The target was the bacterial UPF0250 protein SCD_n00105: MEERTTLLEFPCDFPIKIMGEAREGFADAMLELVLRHAPDFVAASTEMKASSSGKYVSLTCTITAVSQAQLDDLYREISSHPMVSMAL

The starting binder was a nanobody of 119 residues: EVQLVESGGGLVQAGGSLRLSCAASGFTISGLIMYWYRQAPGKQRVVVASISGSGITNYSNSVKGRFTISRDNAKNTVYLQMNSLKPEDTAVYYCARWRFGGGRYGFHWGQGTQVTVSS

The two are predicted to dock like this:
């Protein structure tokens, strides 16, 4: 396999945006996933924004990403979660 | 009605130990990520430790090996065992969590408990 070229140099601070319906437990479930893949993630750095109706919410979790494989695995798990509408 | 109440703080000599408790009421901690933060005089409130619903723990570098976070879901309580205490551990310690209420998420804190470590 040829050496993989990536746009990212690791380690780097990587903001992950997770969007879903605003409901009890959404933040806890998403932060559980993020912590499993990035245990040094700092909860206080999480930014949360609600839609104007309050029906939807986005979380921005900035992690110290150490590899493309870590990010790929994390996004796969986030994207497959039933509470998630979109992950960017 | 939703409350986080910290207890167990006090004055202790350097090298000593304290166990902090955070009793939750009005909701169950089962499945929720729970945090301990601290705020030293004149400094920002910073995370000390966290424990996820499944039991994944994290610690700041300054407390690794000395502090242990744990949870007892049956008692709806989170603990922070603090060993080998140093004067620089002097702070108000807060239990915290993400909480959805009033149509908004917020990061919610208890009232705090003072820990003072004398040399």
């Amino acid at each position: 396999m040829e050496e993989r070229t990536t746009l990212l140099e690791f380690p780097c601070d990587f903001p992950i945006k997770i969007m879903g319906e605003a409901r009890e437990g959404f933040a806890d479930a998403m932060l559980e996933l993020v912590l499993r893949h990035a245990p040094d993630f700092v909860a206080a750095s999480t930014e949360m924004k609600a839609s104007s109706s309050g029906k939807y919410v986005s979380l921005t979790c900035t992690i110290t990403a150490v590899s493309q494989a870590q990010l790929d695995d994390l996004y796969r798990e986030i994207s497959s979660h039933p509470m998630v509408s979109m992950a960017l | 009605e939703v409350q986080l109440v910290e207890s167990g703080g006090g004055l202790v000599q350097a090298g000593g130990s304290l166990r902090l408790s955070c009793a939750a009421s009005g909701f169950t901690i089962s499945g929720l990520i729970m945090y301990w933060y601290r705020q030293a005089p004149g400094k920002q409130r910073v995370v000390v430790a966290s424990i996820s619903g499944s039991g994944i723990t994290n610690y700041s570098n300054s407390v690794k090996g000395r502090f242990t976070i744990s949870r007892d879901n049956a008692k709806n309580t989170v603990y922070l065992q603090m060993n080998s205490l140093k004067p620089e551990d002097t702070a108000v310690y807060y239990c915290a969590r993400w909480r959805f209420g009033g149509g908004r998420y917020g990061f919610h804190w208890g009232q705090g408990t003072q820990v003072t470590v004398s040399s």

The site combined the target's helical residues around Asp28 and Glu32, nearby loop residues such as Glu24 and Pro39, and the strand residues Met48 and Val57. The nanobody's three binding loops divided this surface between them. CDR1 lay against Asp28, CDR2 made hydrogen bonds to Glu32, and CDR3 paired an arginine with Glu24 while spreading aromatic side chains over the neighbouring patch.

Residues are numbered sequentially along each chain, without an antibody numbering scheme. Every structure and binding effect described here was inferred by computation, and none was measured. In each round, a script made one substitution in the parent, meaning the best nanobody up to that point.

Round 1 tried Ile33Val in CDR1, which was predicted to weaken binding. The parent's Ile33 had rested against the target's Asp28 and Leu31, and its backbone had formed a hydrogen bond with Asp28. Valine keeps the branched shape but is one carbon smaller, so it may have fallen short of Leu31. The variant could not be placed reliably on the target, leaving that explanation open, and Ile33 stayed.

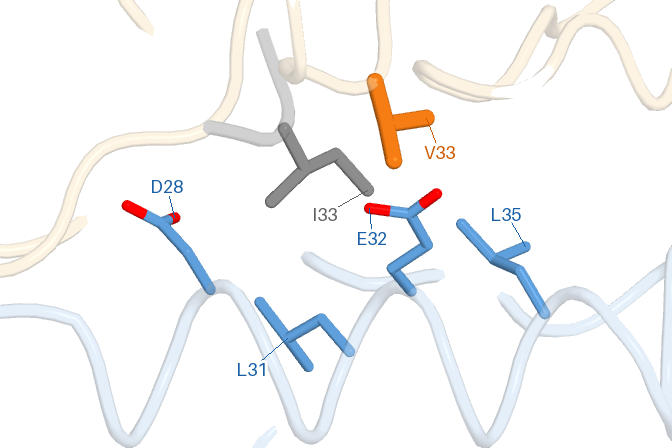
Ile33Val, with the old side chain in gray, the new one in orange, and target residues Asp28, Leu31, Glu32 and Leu35 in blue. Only one of the repeated predictions is pictured each time, with dashes for its possible hydrogen bonds; the description keeps to bonds found in a majority of the models.

In round 2, Gly53Ser in CDR2 improved the modelled interface greatly. Glycine had reached the target's Glu32 only through a backbone hydrogen bond. Serine kept that bond and added one from its side chain, while the binder's Ile56 gained contact with the target's Pro39. A carboxylate can accept several hydrogen bonds at once, so another small hydroxyl between the binder's Ser52 and Ser54 plausibly suited Glu32 well. This variant became the parent.

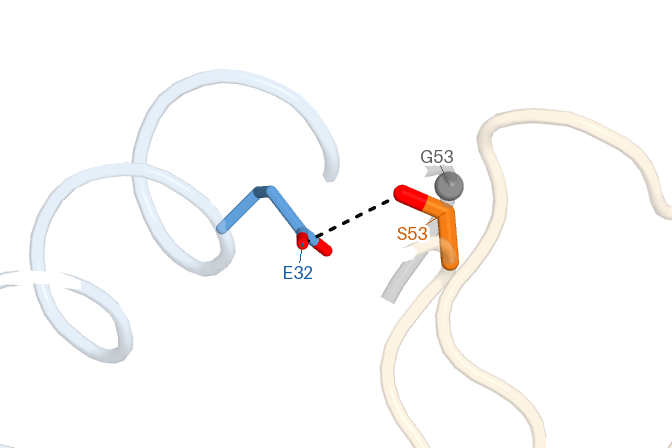
Gly53Ser beside the target's Glu32.

Round 3 brought Gly31Val in CDR1, and the modelled interface deteriorated sharply. Gly31 had only grazed the target's Asp28, and the variant had no dependable pose, so the contacts did not explain the loss. One possibility is that the loop needed a backbone conformation that is easy for glycine and difficult for valine.

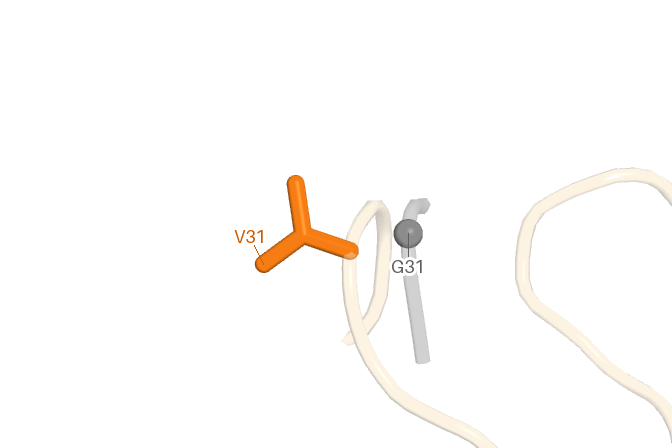
Gly31Val, with no target residue near enough to be drawn.

Ser52His, in round 4, was predicted to weaken binding severely. Ser52 had been one of the CDR2 residues hydrogen-bonded to the target's Glu32. Histidine can also donate a hydrogen bond, but its ring is much larger and may not have fitted where the hydroxyl did. No convincing arrangement of the complex emerged.

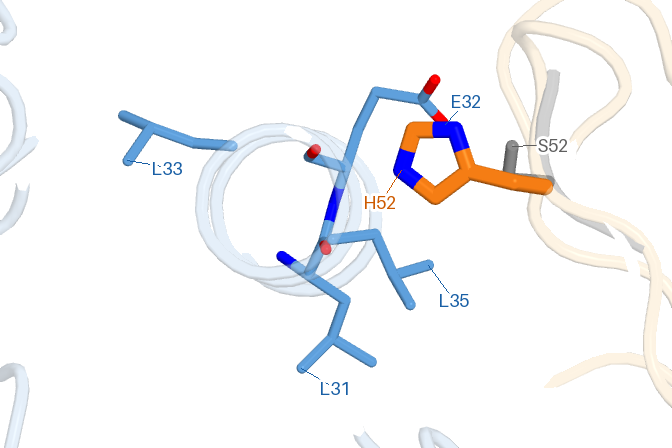
Ser52His laid onto the parent's pose, with target residues Leu31, Glu32, Leu33 and Leu35.

With Ser53Arg in round 5, the modelled interface became far worse. The substitution removed the hydroxyl that bonded to the target's Glu32, and the variant's position was too uncertain to assign new contacts. Arginine beside glutamate looks attractive on charge alone, but such a long side chain probably overshot a partner already within reach of the backbone.

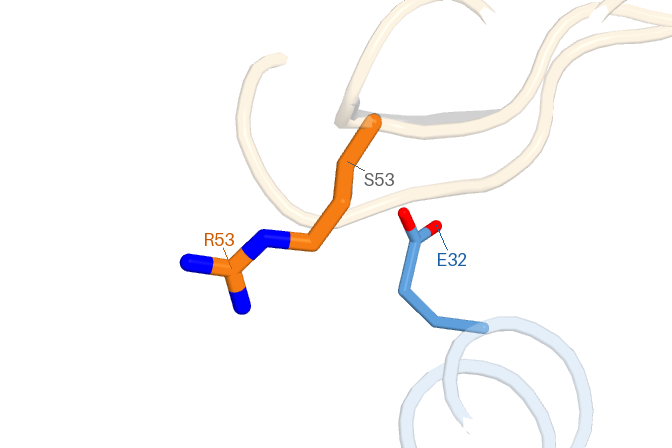
Ser53Arg superimposed on the parent's pose, next to the target's Glu32.

Round 6 tested Ser53Thr, and predicted binding weakened greatly. Threonine has a hydroxyl that could in principle have replaced serine's bond to the target's Glu32, yet the variant found no reliable placement. Its extra methyl group may have crowded the loop or turned the hydroxyl away. Of the residues tried here, only serine offered a hydroxyl on a small, unbranched side chain, and it was retained.

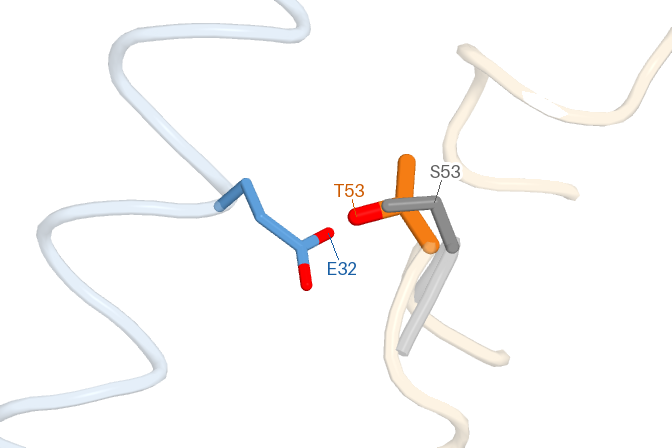
Ser53Thr overlaid on the parent's pose, with the target's Glu32.

The modelled interface deteriorated badly with Ser52Arg in round 7. The serine hydroxyl that had bonded to the target's Glu32 was gone, and there was no trustworthy pose to show a salt bridge replacing it. Together with the histidine result, this suggested that position 52 needed a short hydrogen-bond donor and had little room for more.

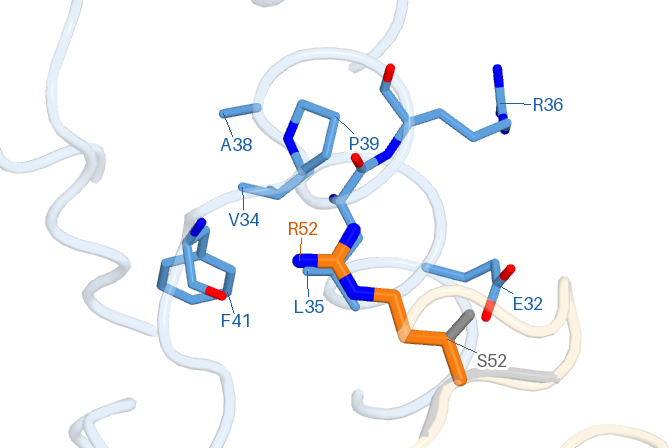
Ser52Arg laid onto the parent's pose, among target residues including Glu32, Leu35, Arg36 and Pro39.

Round 8 made the CDR1 substitution Ile33Leu, which was predicted to weaken binding substantially. In this parent, Ile33 touched the target's Leu31 and held Asp28 through its backbone; the leucine's contacts could not be established. The two side chains are the same size but branch at different carbons. Since valine had also lost ground, both the length and the shape of isoleucine seemed to matter.

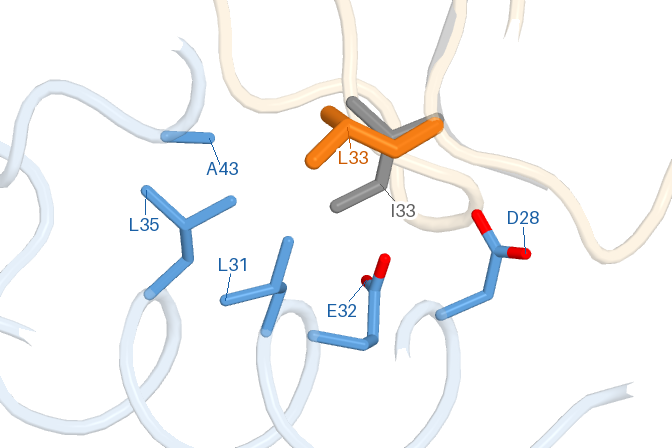
Ile33Leu on the parent's pose, with target residues Asp28, Leu31, Glu32, Leu35 and Ala43.

In round 9, Arg97Ala in CDR3 caused a large deterioration of the modelled interface. Arg97 had formed a salt bridge with the target's Glu24, and alanine has neither the charge nor the reach to do that. The variant lacked a well-defined binding position, consistent with the ion pair helping to anchor CDR3.

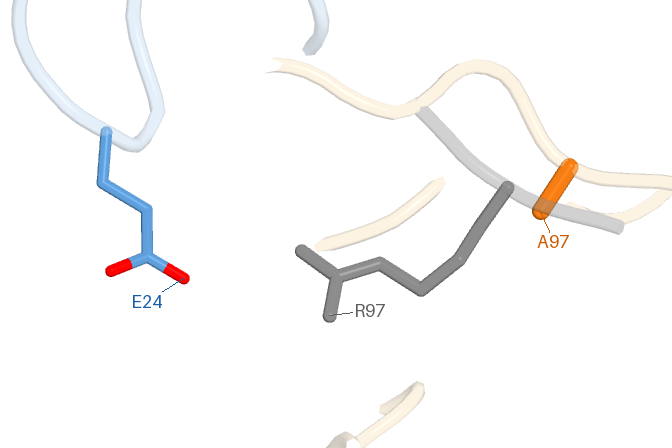
Arg97Ala and the target's Glu24.

Leu32Val followed in round 10, and binding was predicted to be much weaker. Leu32 in CDR1 had leaned on the target's Asp28. Valine is shorter and branches closer to the backbone, so it might have lost that contact or strained the loop. Without a credible pose, the two possibilities could not be separated.

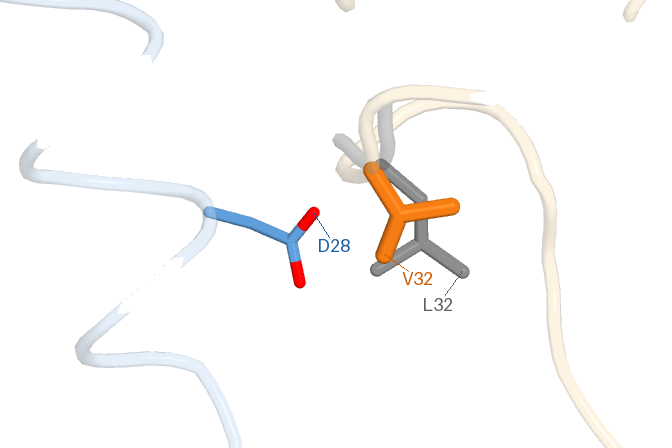
Leu32Val superimposed on the parent's pose, beside the target's Asp28.

Round 11 introduced Ile56Val in CDR2, and the modelled interface deteriorated markedly. Ile56 had lain against the target's Leu35 and Pro39, both nonpolar partners. Removing a carbon may have loosened that fit, although the variant's placement was unresolved and the contacts did not fully account for so large an effect.

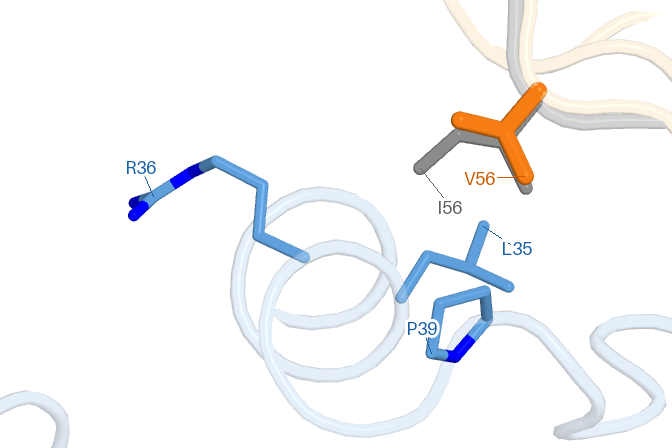
Ile56Val overlaid on the parent's pose, with target residues Leu35, Arg36 and Pro39.

For Ile33Pro in round 12, the prediction was a steep weakening of binding. Proline lacks the backbone amide hydrogen that Ile33 probably donated to the target's Asp28, and its ring would be a poor substitute for isoleucine against the target's Leu31. No dependable complex was obtained. The parent still carried Gly53Ser alone.

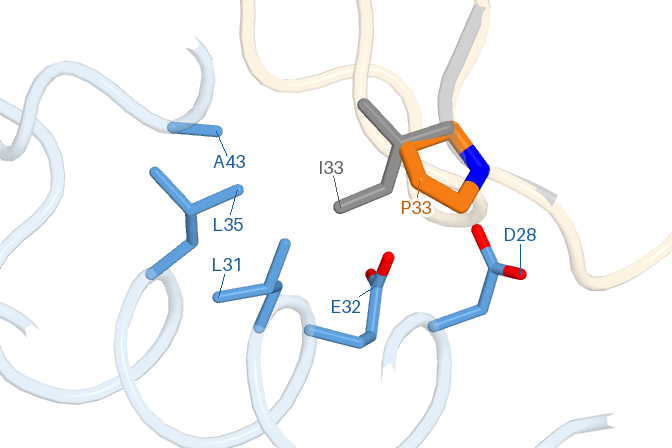
Ile33Pro laid onto the parent's pose, with target residues Asp28, Leu31, Glu32, Leu35 and Ala43.

Round 13 tried Phe100Leu in CDR3, which was predicted to strengthen binding. Phenylalanine had lain along the target's loop at Ala22, Arg23 and Glu24. Leucine still touched Ala22 and Arg23 and made a backbone-to-backbone hydrogen bond with Glu24, but it also reached the target's hydrophobic Phe26, Met48 and Val57. A compact, branched side chain apparently fitted this patch better than a flat ring.

Its neighbours adjusted too. The binder's Trp98 gained contacts with the target's Leu31 and Thr46. The binder's Tyr105 picked up the target's Lys49 but lost its hydrogen bonds to the backbone of Arg23, Phe26 and Ala27. The added packing seemed to outweigh those losses, and Leu100 was carried forward with Ser53.

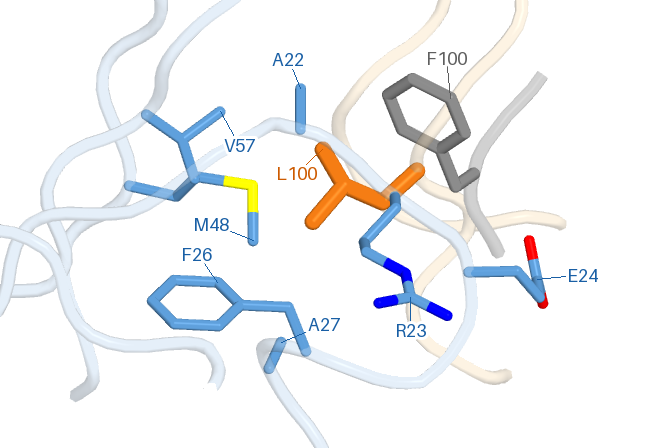
Phe100Leu among target residues Ala22, Arg23, Glu24, Phe26, Ala27, Met48 and Val57.

With Asn58Gln in round 14, the modelled interface improved. Asn58 in CDR2 had bonded to the backbone of the target's Pro39 in the starting design, but in the current parent it merely brushed Leu35 and the stretch from Pro39 to Ala43. Glutamine formed hydrogen bonds to the backbone of the target's Phe41 and Ala43. It carries the same amide one carbon farther out, which likely supplied the missing reach. Gln58 joined the parent.

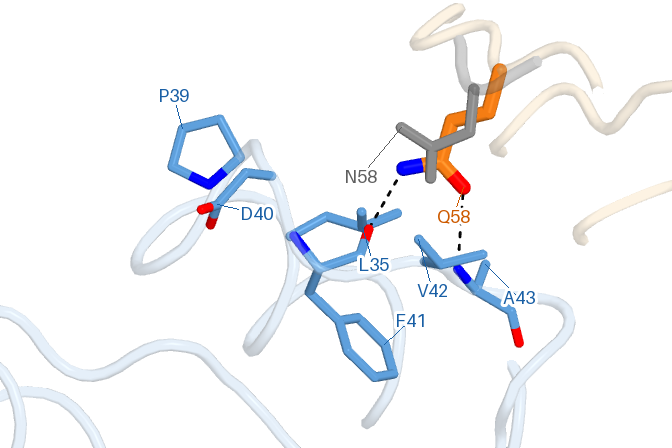
Asn58Gln with the target's Leu35 and the segment from Pro39 to Ala43.

Tyr105Lys, the CDR3 substitution in round 15, was predicted to weaken binding. By this point Tyr105 sat against the target's Met48 and Ala50. Lysine made only glancing contact with Met48, and the binder's Leu100 lost touch with the target's Phe26. A flexible, charged chain probably covered this nonpolar surface less well than a broad ring, and tyrosine was kept.

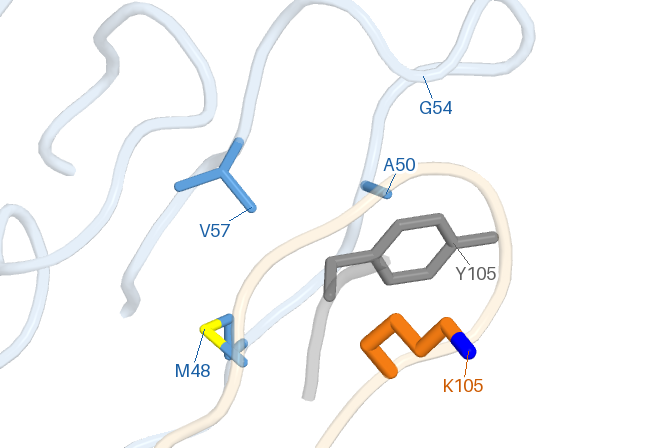
Tyr105Lys near target residues Met48, Ala50, Gly54 and Val57.

In round 16, Arg97Glu made the modelled interface deteriorate severely. The salt bridge to the target's Glu24 disappeared, and the new glutamate found no lasting partner, plausibly because the two negative charges repelled each other. The binder's Trp98 also lost the target's Ala27 and Thr46, and its Leu100 lost Phe26. New contacts from the binder's Gln58 to Pro39, and from its Tyr105 to Arg23 and Ala27, did not compensate. Like the alanine variant, this pointed to a need for positive charge at position 97.

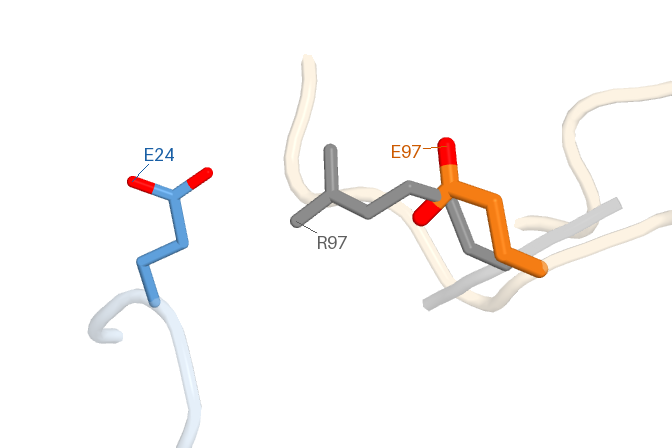
Arg97Glu with the target's Glu24.

Round 17 tested Leu32Pro in CDR1, and binding was predicted to weaken greatly. Leucine had rested on the target's Asp28, which proline hardly reached. Elsewhere, the binder's Tyr105 gained contact with the target's Ala22 and a hydrogen bond to the backbone of the target's Gly54, without rescuing the design. Both proline and valine shorten the side chain's reach and restrict the backbone, so either effect could explain the preference for leucine.

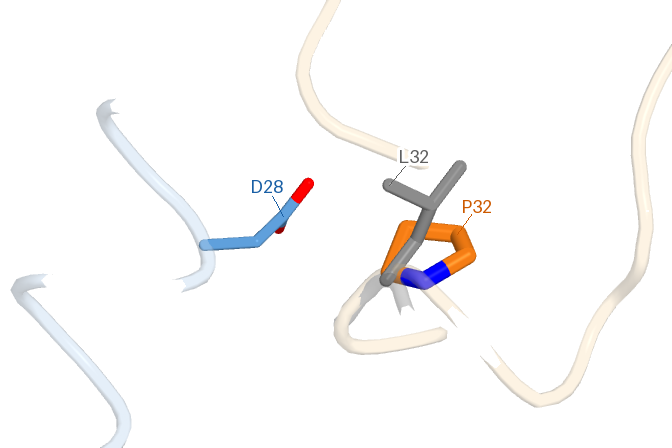
Leu32Pro beside the target's Asp28.

The best design overall was the parent established in round 14, carrying Gly53Ser, Asn58Gln and Phe100Leu. Its interface was modelled with confidence, and it was predicted to bind far better than the starting nanobody.

Its sequence was: EVQLVESGGGLVQAGGSLRLSCAASGFTISGLIMYWYRQAPGKQRVVVASISSSGITQYSNSVKGRFTISRDNAKNTVYLQMNSLKPEDTAVYYCARWRLGGGRYGFHWGQGTQVTVSS

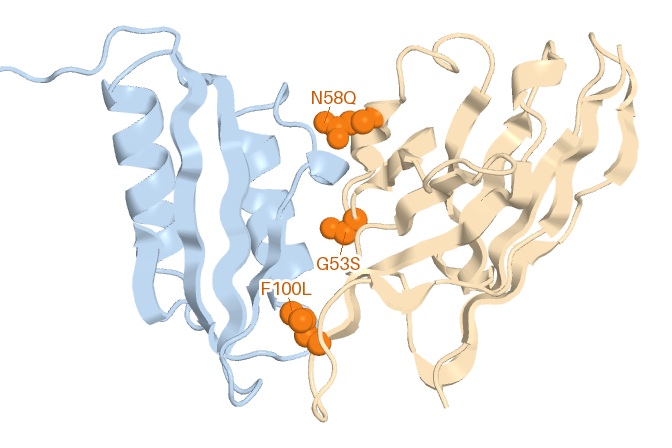
The whole final complex, with the target in pale blue, the binder in pale orange, and the substituted side chains Ser53, Gln58 and Leu100 as orange spheres.

Against this target, the predictions favoured a binder that met three acidic residues in different ways. The target's Glu32 was best served by small hydroxyls from the binder's Ser52, Ser53 and Ser54. Its Glu24 called for the long, positive side chain of Arg97. Its Asp28 took a backbone hydrogen bond from Ile33 and packing from Leu32, with the isoleucine side chain fitted against the target's Leu31.

Around those anchors, the models favoured close hydrophobic cover of the target's Met48 and its surroundings, with leucine at binder position 100 and broad rings at 98 and 105. They also preferred an amide at position 58 long enough to reach the target's backbone at Phe41 and Ala43. In the binder, they argued against extra bulk at 52 or 53, removing or reversing the charge at 97, lysine at 105, proline at 32 or 33, and valine in place of Gly31. Even conservative aliphatic swaps at 32, 33 and 56 were predicted to cost binding in the parents where they were tried, suggesting that this surface wanted a particular length and shape of side chain as much as a particular chemistry.